# Shaping a nanobody against a bacterial antitoxin

A tyrosine in a loop just beyond an acidic helix marks this site on the target, a bacterial antitoxin. The binder is a nanobody that initially meets this tyrosine with two of its binding loops, CDR1 and CDR3.

The target sequence is: MRINWQNYISIDPEIHHGEPCISGTRIPVSMIVGSVADGMSFDEIIDSYPQLKKESVQAALAYAADVVRHDVFLPLAG

The starting nanobody is: DVQLQASGGGSVQAGGSLRLSCVASQNIDSLFILGWYRQVPGSQRERVALILRRTIKYAGSVEGRFTISRDNAKNSIYLQMNNLKPEDSAVYYCRASDYGFYWGQGTQVTVSS

Folding the sequences together gives this model.
């Protein structure tokens, strides 16, 4: 199942200096992707971060995939 | 930024025990994931044990022999390793996370037959 990450991820300059986070939380996409890279399952991540759902983790991965392909415009600072 | 300092590694004969310790530079109450990983040269770092919010997870190869624990008063995470086998020889790393990731420096465990 492919998720539309745009509904799950937001950028707020006052939250982690504008790092992409799961909407309504302070949980960065980079933390989720890094946890998967370190061998954590979706259920283990959700156990540790109860604001997250399976869809949150899927959205973080979909976002990262789009960024790596340069399919997401990311304006440079300044 | 959380600094982690691991210790307790060493050499031991098969069947022996070691206790690894990891001291954090701040209260571990505020950290969401605590754990131990290990790495044999030429291999990827592998998970050994994690303390999650509601559960504790072990790698199958160590379950029943290793026990992860925490002492919030001492800002410390422990790995009690019993009935050690030569395949347990590795560099062991402690890990913690909140909104970022923190790794300790490794401590060498060597188990001789």
């Amino acid at each position: 199942m492919r998720i539309n990450w745009q509904n799950y991820i937001s950028i707020d300059p006052e939250i982690h200096h504008g790092e992409p986070c799961i909407s309504g939380t302070r949980i960065p996409v980079s933390m989720i992707v890094g946890s998967v890279a370190d061998g954590m399952s979706f259920d283990e991540i959700i156990d540790s971060y109860p604001q997250l759902k399976k869809e949150s983790v899927q959205a973080a991965l979909a976002y990262a995939a789009d960024v790596v392909r340069h399919d997401v415009f990311l304006p440079l600072a300044g | 930024d959380v600094q982690l300092q691991a210790s307790g590694g060493g050499s031991v004969q098969a069947g022996g025990s070691l206790r690894l310790s990891c001291v954090a530079s701040q209260n571990i109450d505020s950290l969401f994931i605590l754990g131990w990983y290990r790495q044999v040269p030429g291999s990827q770092r592998e998970r050994v044990a994690l303390i999650l919010r509601r559960t504790i997870k072990y790698a199958g190869s160590v379950e029943g022999r290793f026990t992860i624990s925490r002492d919030n008063a001492k800002n410390s995470i422990y790995l009690q390793m019993n009935n050690l086998k030569p395949e347990d020889s590795a560099v062991y790393y402690c890990r913690a996370s909140d909104y970022g990731f923190y790794w300790g420096q490794g401590t060498q465990v060597t188990v001789s037959s």

All structures here are computer models, and every effect on binding is predicted from them, not measured. Numbering runs sequentially along each chain, without an antibody scheme. Each round makes replacements in the running best nanobody and is compared with it.

## CDR3 and its neighbours

True or false: p.Phe32Asn + p.Tyr99Phe is predicted to cost the binder some binding. True, and the predicted loss is large. In the starting binder, Phe32 rests on target Tyr49, and Tyr99 lies against target His16, Arg26, Ile27 and Pro28. The variant cannot be placed reliably, so its contacts offer no explanation.

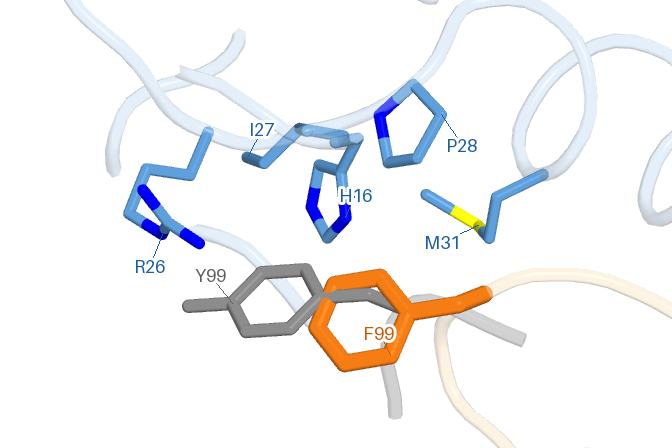
The p.Tyr99Phe site, with the old side chain gray, the new one orange, and target His16, Arg26, Ile27 and Pro28 blue. The close-ups each come from a single predicted structure, whose polar contacts are dashed; a bond that most other predictions lack is treated as absent in the text.

Could p.Ile33Leu + p.Arg54His + p.Tyr99His + p.Phe101Tyr give a tighter modelled hold? No, a far looser one is predicted. These replacements disturb contacts in all three binding loops, including binder Phe101 against target Met31, Gly34 and Ser35. No dependable complex emerges, and no single replacement can be blamed.

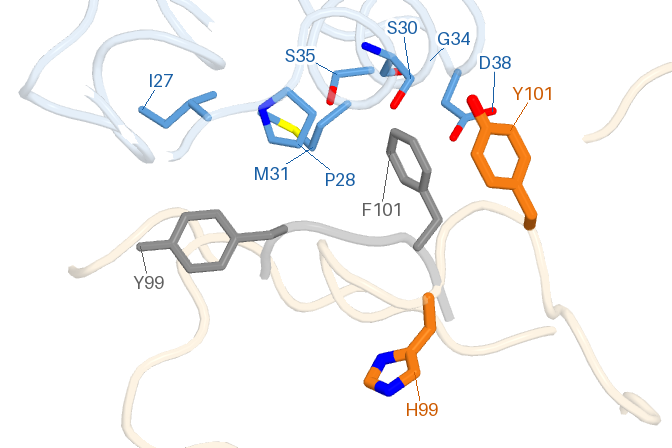
The p.Tyr99His + p.Phe101Tyr replacements, laid onto the earlier pose near target Ile27, Pro28, Met31, Gly34 and Ser35.

With p.Phe32Asn + p.Ile33Gln + p.Tyr99Phe + p.Gly100Glu, does the modelled binder become less sticky? No, it is predicted to be stickier and becomes the running best. Binder Gln33 keeps isoleucine's packing against target Met40 and Ser48, leaves Tyr49, and adds a hydrogen bond to target Ser35. The binder's Asn32 and Phe99 keep their predecessors' partners, while Glu100 makes no lasting contact. Since Asn32 and Phe99 fare badly as a pair in the first round, Gln33, Glu100 or both appear to compensate.

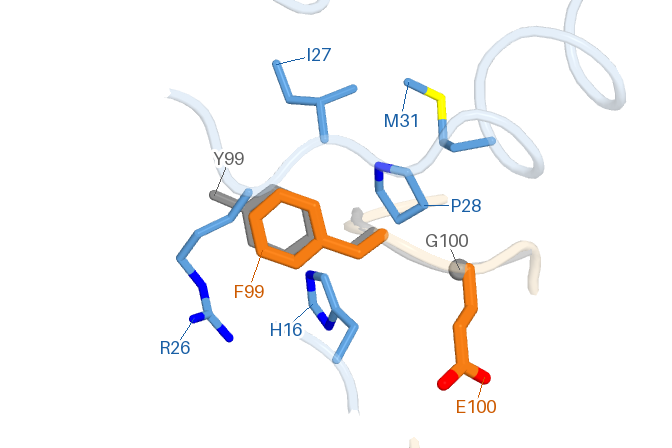
The p.Tyr99Phe + p.Gly100Glu replacements, with target His16, Arg26, Ile27, Pro28 and Met31.

True or false: p.Gln33Ile + p.Phe99Leu would cost some computed binding. True, predicted binding falls. Binder Ile33 packs against target Met40, Ser48 and Tyr49, but its hydrocarbon side chain cannot hydrogen-bond to Ser35. Binder Leu99 reaches the same target residues as phenylalanine, though without a flat ring. Either change could matter.

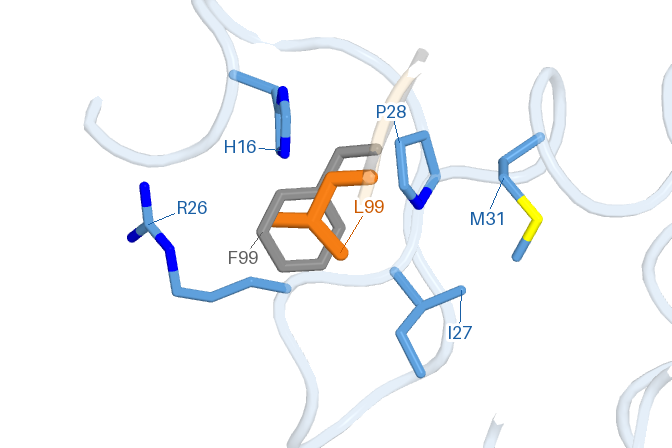
The p.Phe99Leu replacement beside target His16, Arg26, Ile27 and Pro28.

Could p.Ser97Ala tighten the modelled hold? Yes, a tighter hold is predicted, and Ala97 joins the running best. The binder trades serine's hydrogen bond to target Tyr49 for a methyl group against target Met31, a nonpolar neighbour that plausibly suits alanine. Elsewhere, binder Asn32, Tyr37 and Lys57 gain packing on target Ser48, Asp38 and Glu44 respectively, while binder Gln33 leaves Ser48.

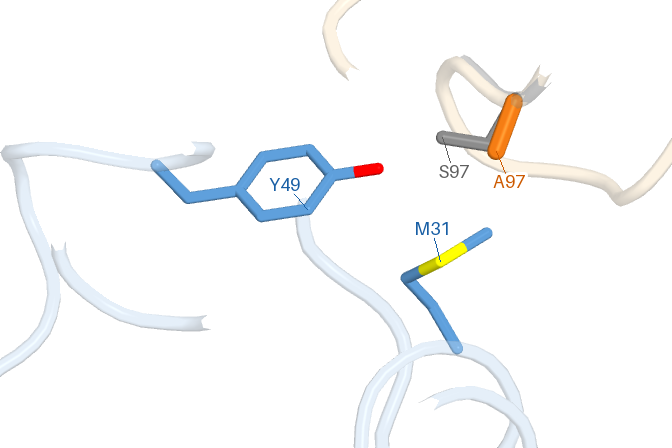
The p.Ser97Ala replacement, with target Met31 and Tyr49.

## Along the target's helices

Does p.Gln33Thr make the modelled binder less sticky? Yes, less sticky by prediction. Binder Thr33 still touches target Met40 but loses the hydrogen bond to Ser35, and some CDR2 contacts with target Asp47 go too. Threonine is polar but shorter, which suggests that this position needs reach as well as polarity.

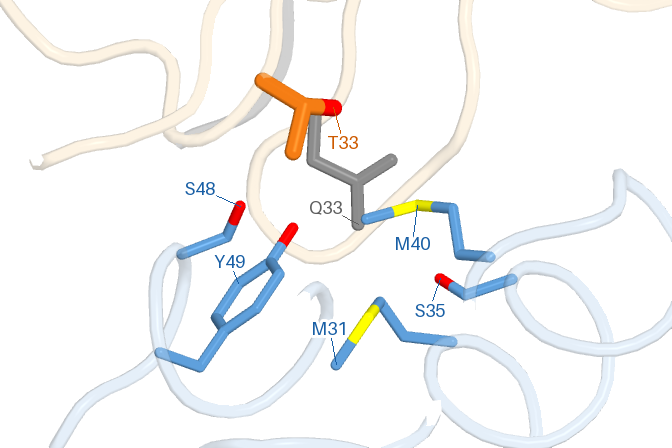
The p.Gln33Thr replacement near target Ser35, Met40 and Ser48.

True or false: p.Arg53His + p.Phe101Gln is expected to cost binding. True, computed binding drops sharply. In the running best, Arg53 hydrogen-bonds to the backbone of target Asp47 and leans on Pro50, while binder Phe101 covers the target helix around Gly34. Glycine leaves room for a ring to lie close, and glutamine may cover that surface poorly. Without a trustworthy model of the variant, this remains an inference.

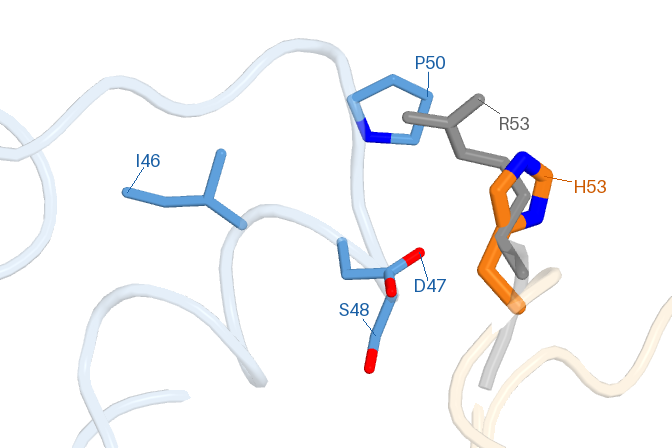
The p.Arg53His replacement, laid onto the earlier pose beside target Asp47, Ser48 and Pro50.

Could p.Arg53Ile + p.Arg95Tyr strengthen the computed hold? No, the predicted hold is looser. Binder Ile53 packs against target Asp47 and Ser48 and bonds to Asp47 through its own backbone. Binder Tyr95 only grazes target Asp38, where arginine forms a salt bridge, and binder Gln33 switches its hydrogen bond from target Ser35 to Ser48. The lost charge pair is a plausible cause, though this round does not isolate it.

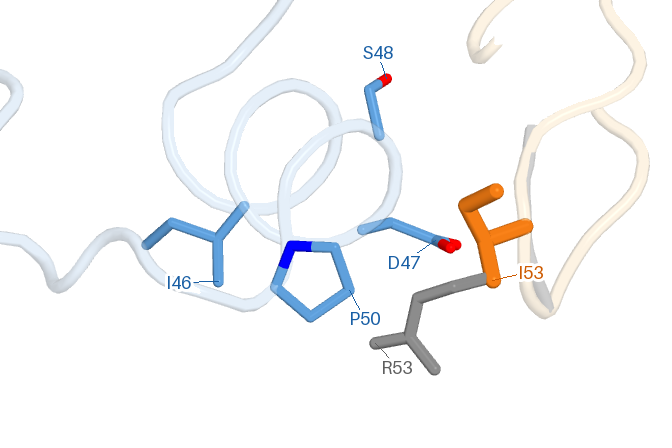
The p.Arg53Ile replacement, with target Ile46, Asp47, Ser48 and Pro50.

With p.Leu50Phe + p.Asp98Glu, is the binder expected to become less sticky? Yes, much less sticky in the model. Binder Leu50 sits against target Met40, a contact that the bulkier phenylalanine fails to keep, and binder Arg53 loses its bond to the target backbone. Binder Glu98 preserves the backbone hydrogen bond to target Tyr49. This points toward position 50 without clearing position 98.

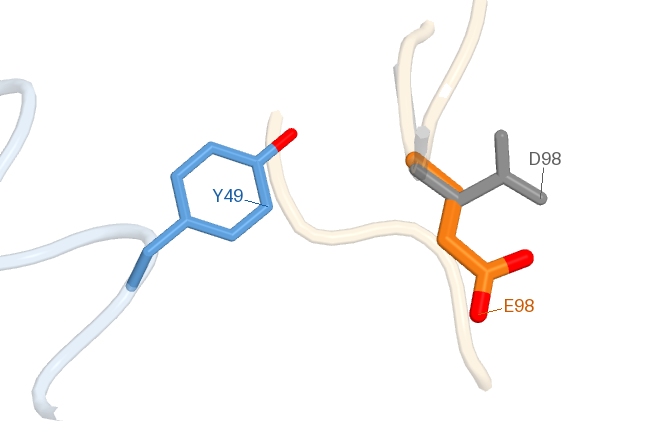
The p.Asp98Glu replacement beside target Tyr49.

## The loop patch and the helix faces

True or false: p.Phe99Val would reduce predicted binding. True, some computed binding is lost. Binder Val99 still touches target His16 and Pro28 but no longer reaches Arg26 or Ile27. A small branched side chain appears unable to span the patch that the ring covers.

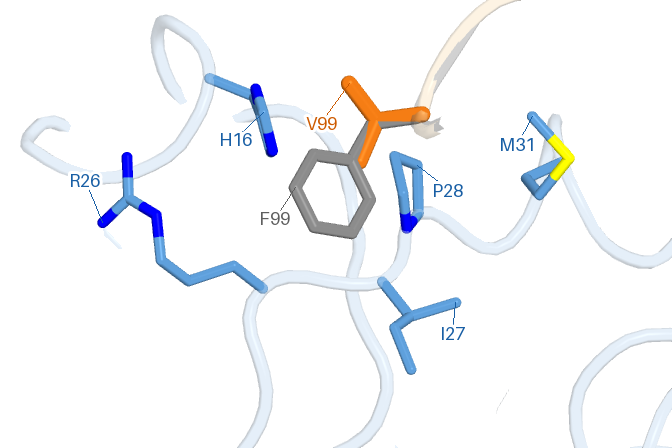
The p.Phe99Val replacement facing target His16, Arg26, Ile27 and Pro28.

Could p.Gln33Ile + p.Leu52Thr give a firmer modelled hold? No, a much looser one is predicted. Binder Ile33 again gives up the bond to target Ser35. Binder Thr52 merely brushes target Glu44, Asp47 and Ser48, whereas leucine packs against the two acidic residues. Binder Arg53 also loses its bond to Asp47, so the cost may be spread across the interface.

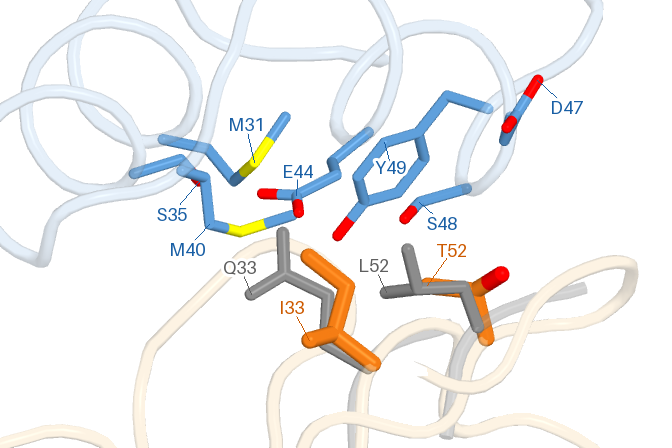
The p.Gln33Ile + p.Leu52Thr replacements, with target Ser35, Met40, Glu44 and Asp47.

Does p.Ala97Pro leave the modelled binder less sticky? Yes, predicted stickiness falls steeply. Binder Ala97 touches target Met31, but the proline variant finds no convincing placement. Proline restricts the backbone and removes its amide hydrogen, so it may distort CDR3.

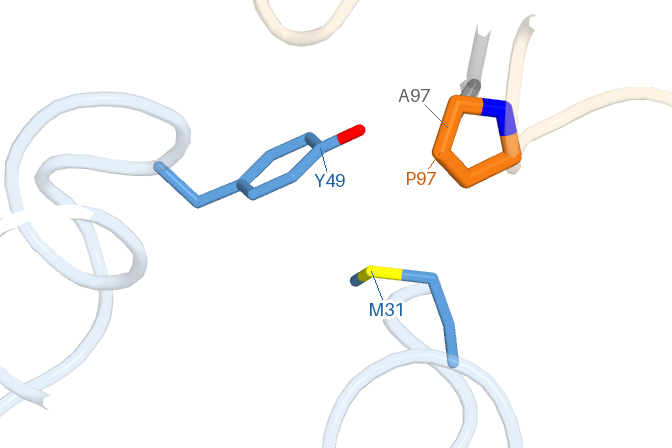
The p.Ala97Pro replacement near target Met31 and Tyr49.

True or false: p.Asn32Val + p.Phe101Ser is predicted to cost binding. True, the computed loss is heavy. Valine lacks the amide with which binder Asn32 bonds to the backbone of target Ser48. Serine removes the binder's ring from target Met31, Gly34 and Ser35. Both losses could contribute, but the variant's position on the target is uncertain.

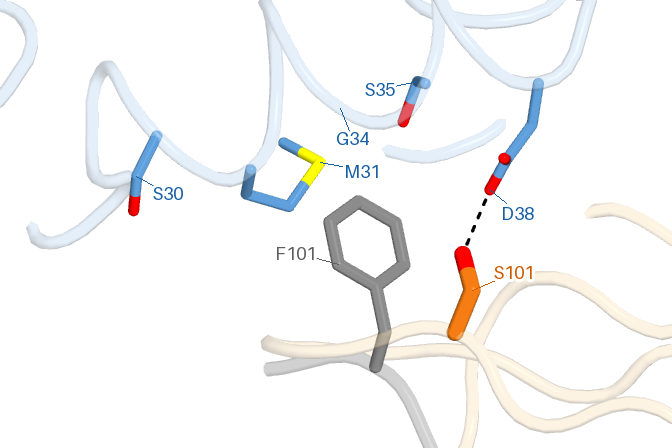
The p.Phe101Ser replacement, with target Met31, Gly34 and Ser35.

Could p.Arg53Trp + p.Arg54Lys + p.Lys57Arg + p.Phe101His tighten the predicted hold? No, the computed hold is far looser. In the running best, Arg54 forms a salt bridge with target Asp47 and Lys57 rests on target Glu44. Their replacements preserve charge, but the binder also loses Arg53 beside target Pro50 and Phe101 over target Gly34. With no reliable complex, the cause stays open.

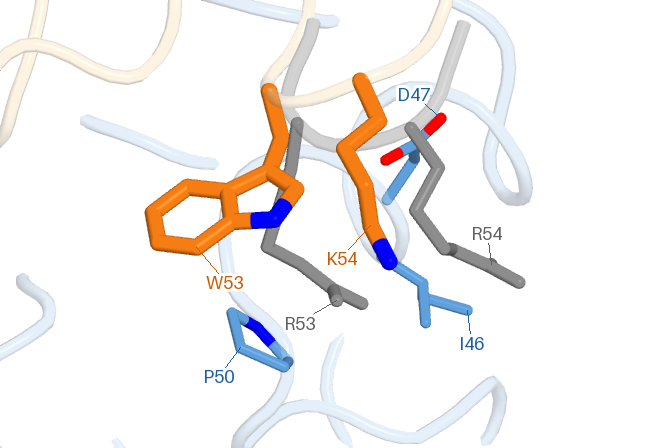
The p.Arg53Trp + p.Arg54Lys replacements, laid onto the earlier pose near target Ile46, Asp47 and Pro50.

With p.Gln33Trp, does the modelled binder become less sticky? Yes, it is predicted to be far less sticky. Binder Gln33 bonds to target Ser35 while lying against Met40. Tryptophan's rigid double ring probably fits that space poorly, although no credible bound structure is available to show it.

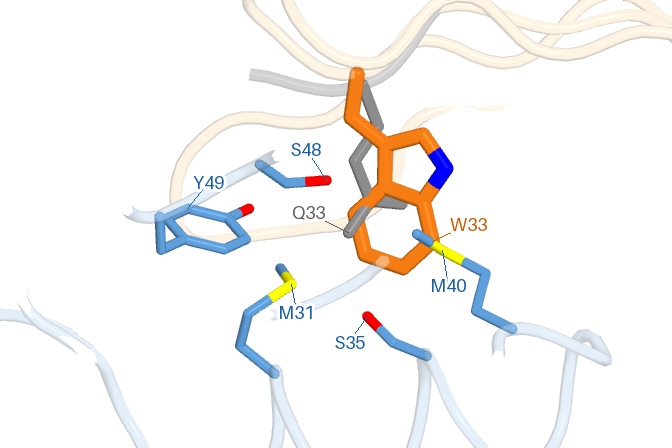
The p.Gln33Trp replacement, laid onto the earlier pose among target Ser35, Met40, Ser48 and Tyr49.

## Around the target's aspartates

True or false: p.Arg53Tyr + p.Glu100Met would cost computed binding. True, a large loss is predicted. Binder Arg53 engages target Asp47 and Pro50, whereas binder Glu100 only skims target Met31. The variant has no dependable placement, and light contact does not rule out a role for Glu100 in shaping its loop.

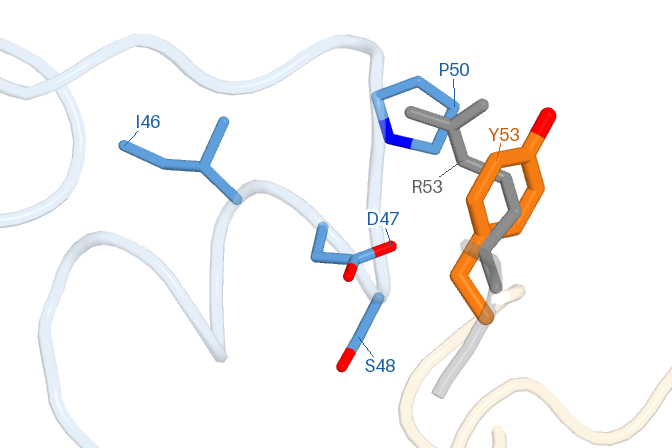
The p.Arg53Tyr replacement, laid onto the earlier pose beside target Asp47, Ser48 and Pro50.

Could p.Leu31Met + p.Arg53Thr give a tighter modelled hold? Yes, the predicted hold is tighter, and both enter the running best. Binder Thr53 bonds to the backbone of target Ser48 and packs against Ser48 and Pro50. The main chains of binder Thr53 and Arg54 now hydrogen-bond to that of target Asp47, and binder Gln33 gains a bond to Ser48. Threonine may let the backbones approach more closely. Binder position 31 has no lasting target contact before or after, but an indirect contribution remains possible.

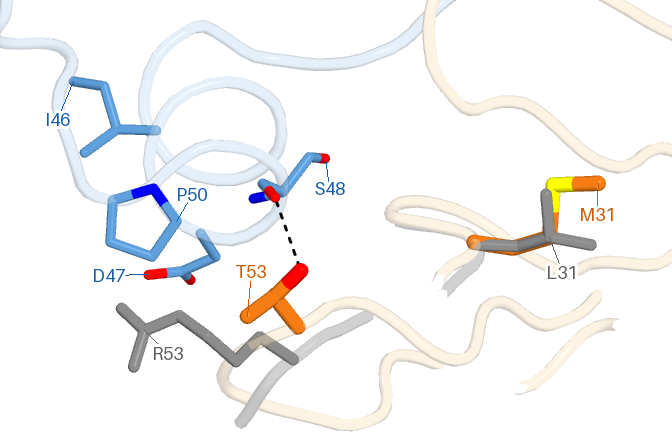
The p.Leu31Met + p.Arg53Thr replacements, with target Asp47, Ser48 and Pro50.

Is p.Arg95Ser expected to make the binder less sticky? Yes, far less sticky by prediction. Short, uncharged Ser95 loses the binder's salt bridge and packing with target Asp38. Binder Tyr37 also lets go of Asp38, and binder Gln33 loses its bond to target Ser48. This lone replacement suggests that Arg95 both pairs with the charge and steadies neighbouring contacts.

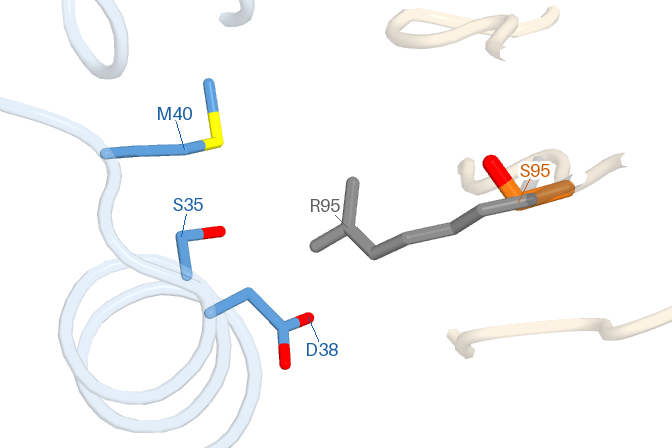
The p.Arg95Ser replacement near target Ser35, Asp38 and Met40.

## The whole interface

The overall best carries p.Leu31Met + p.Phe32Asn + p.Ile33Gln + p.Arg53Thr + p.Ser97Ala + p.Tyr99Phe + p.Gly100Glu and is predicted to bind far better than the starting nanobody.

Its sequence is: DVQLQASGGGSVQAGGSLRLSCVASQNIDSMNQLGWYRQVPGSQRERVALILTRTIKYAGSVEGRFTISRDNAKNSIYLQMNNLKPEDSAVYYCRAADFEFYWGQGTQVTVSS

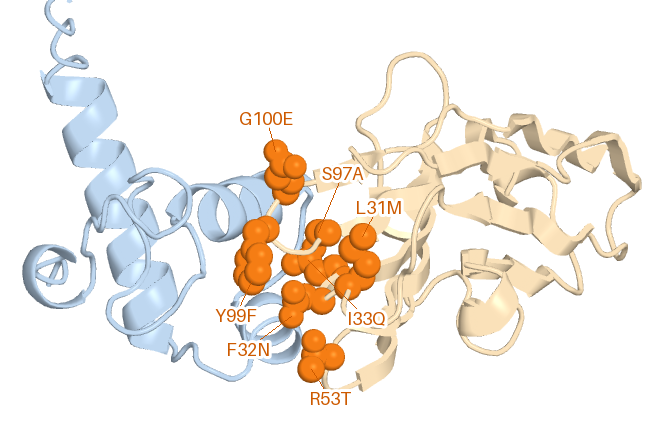
The final complex, with the target pale blue, the binder pale orange, and side chains that differ from the start as orange spheres.

Single replacements give the clearest guidance on what this target wants. The predictions favor a long, positive Arg95 in the binder opposite target Asp38, and a slender, polar Gln33 that reaches target Ser35. They also favor a small alanine at binder position 97 and a broad Phe99 across target His16, Arg26, Ile27 and Pro28.

Combined replacements give more tentative support to binder Asn32 and Thr53, which bond to the target backbone around Asp47 and Ser48. The same holds for binder Leu50 and Leu52 against target Met40, and for binder Phe101 over target Gly34.

In the binder, the predictions argue against serine at 95, threonine or tryptophan at 33, proline at 97 and valine at 99. Every variant that replaces Phe101 or puts a ring at 53 is also predicted to bind far worse, although none makes that change alone.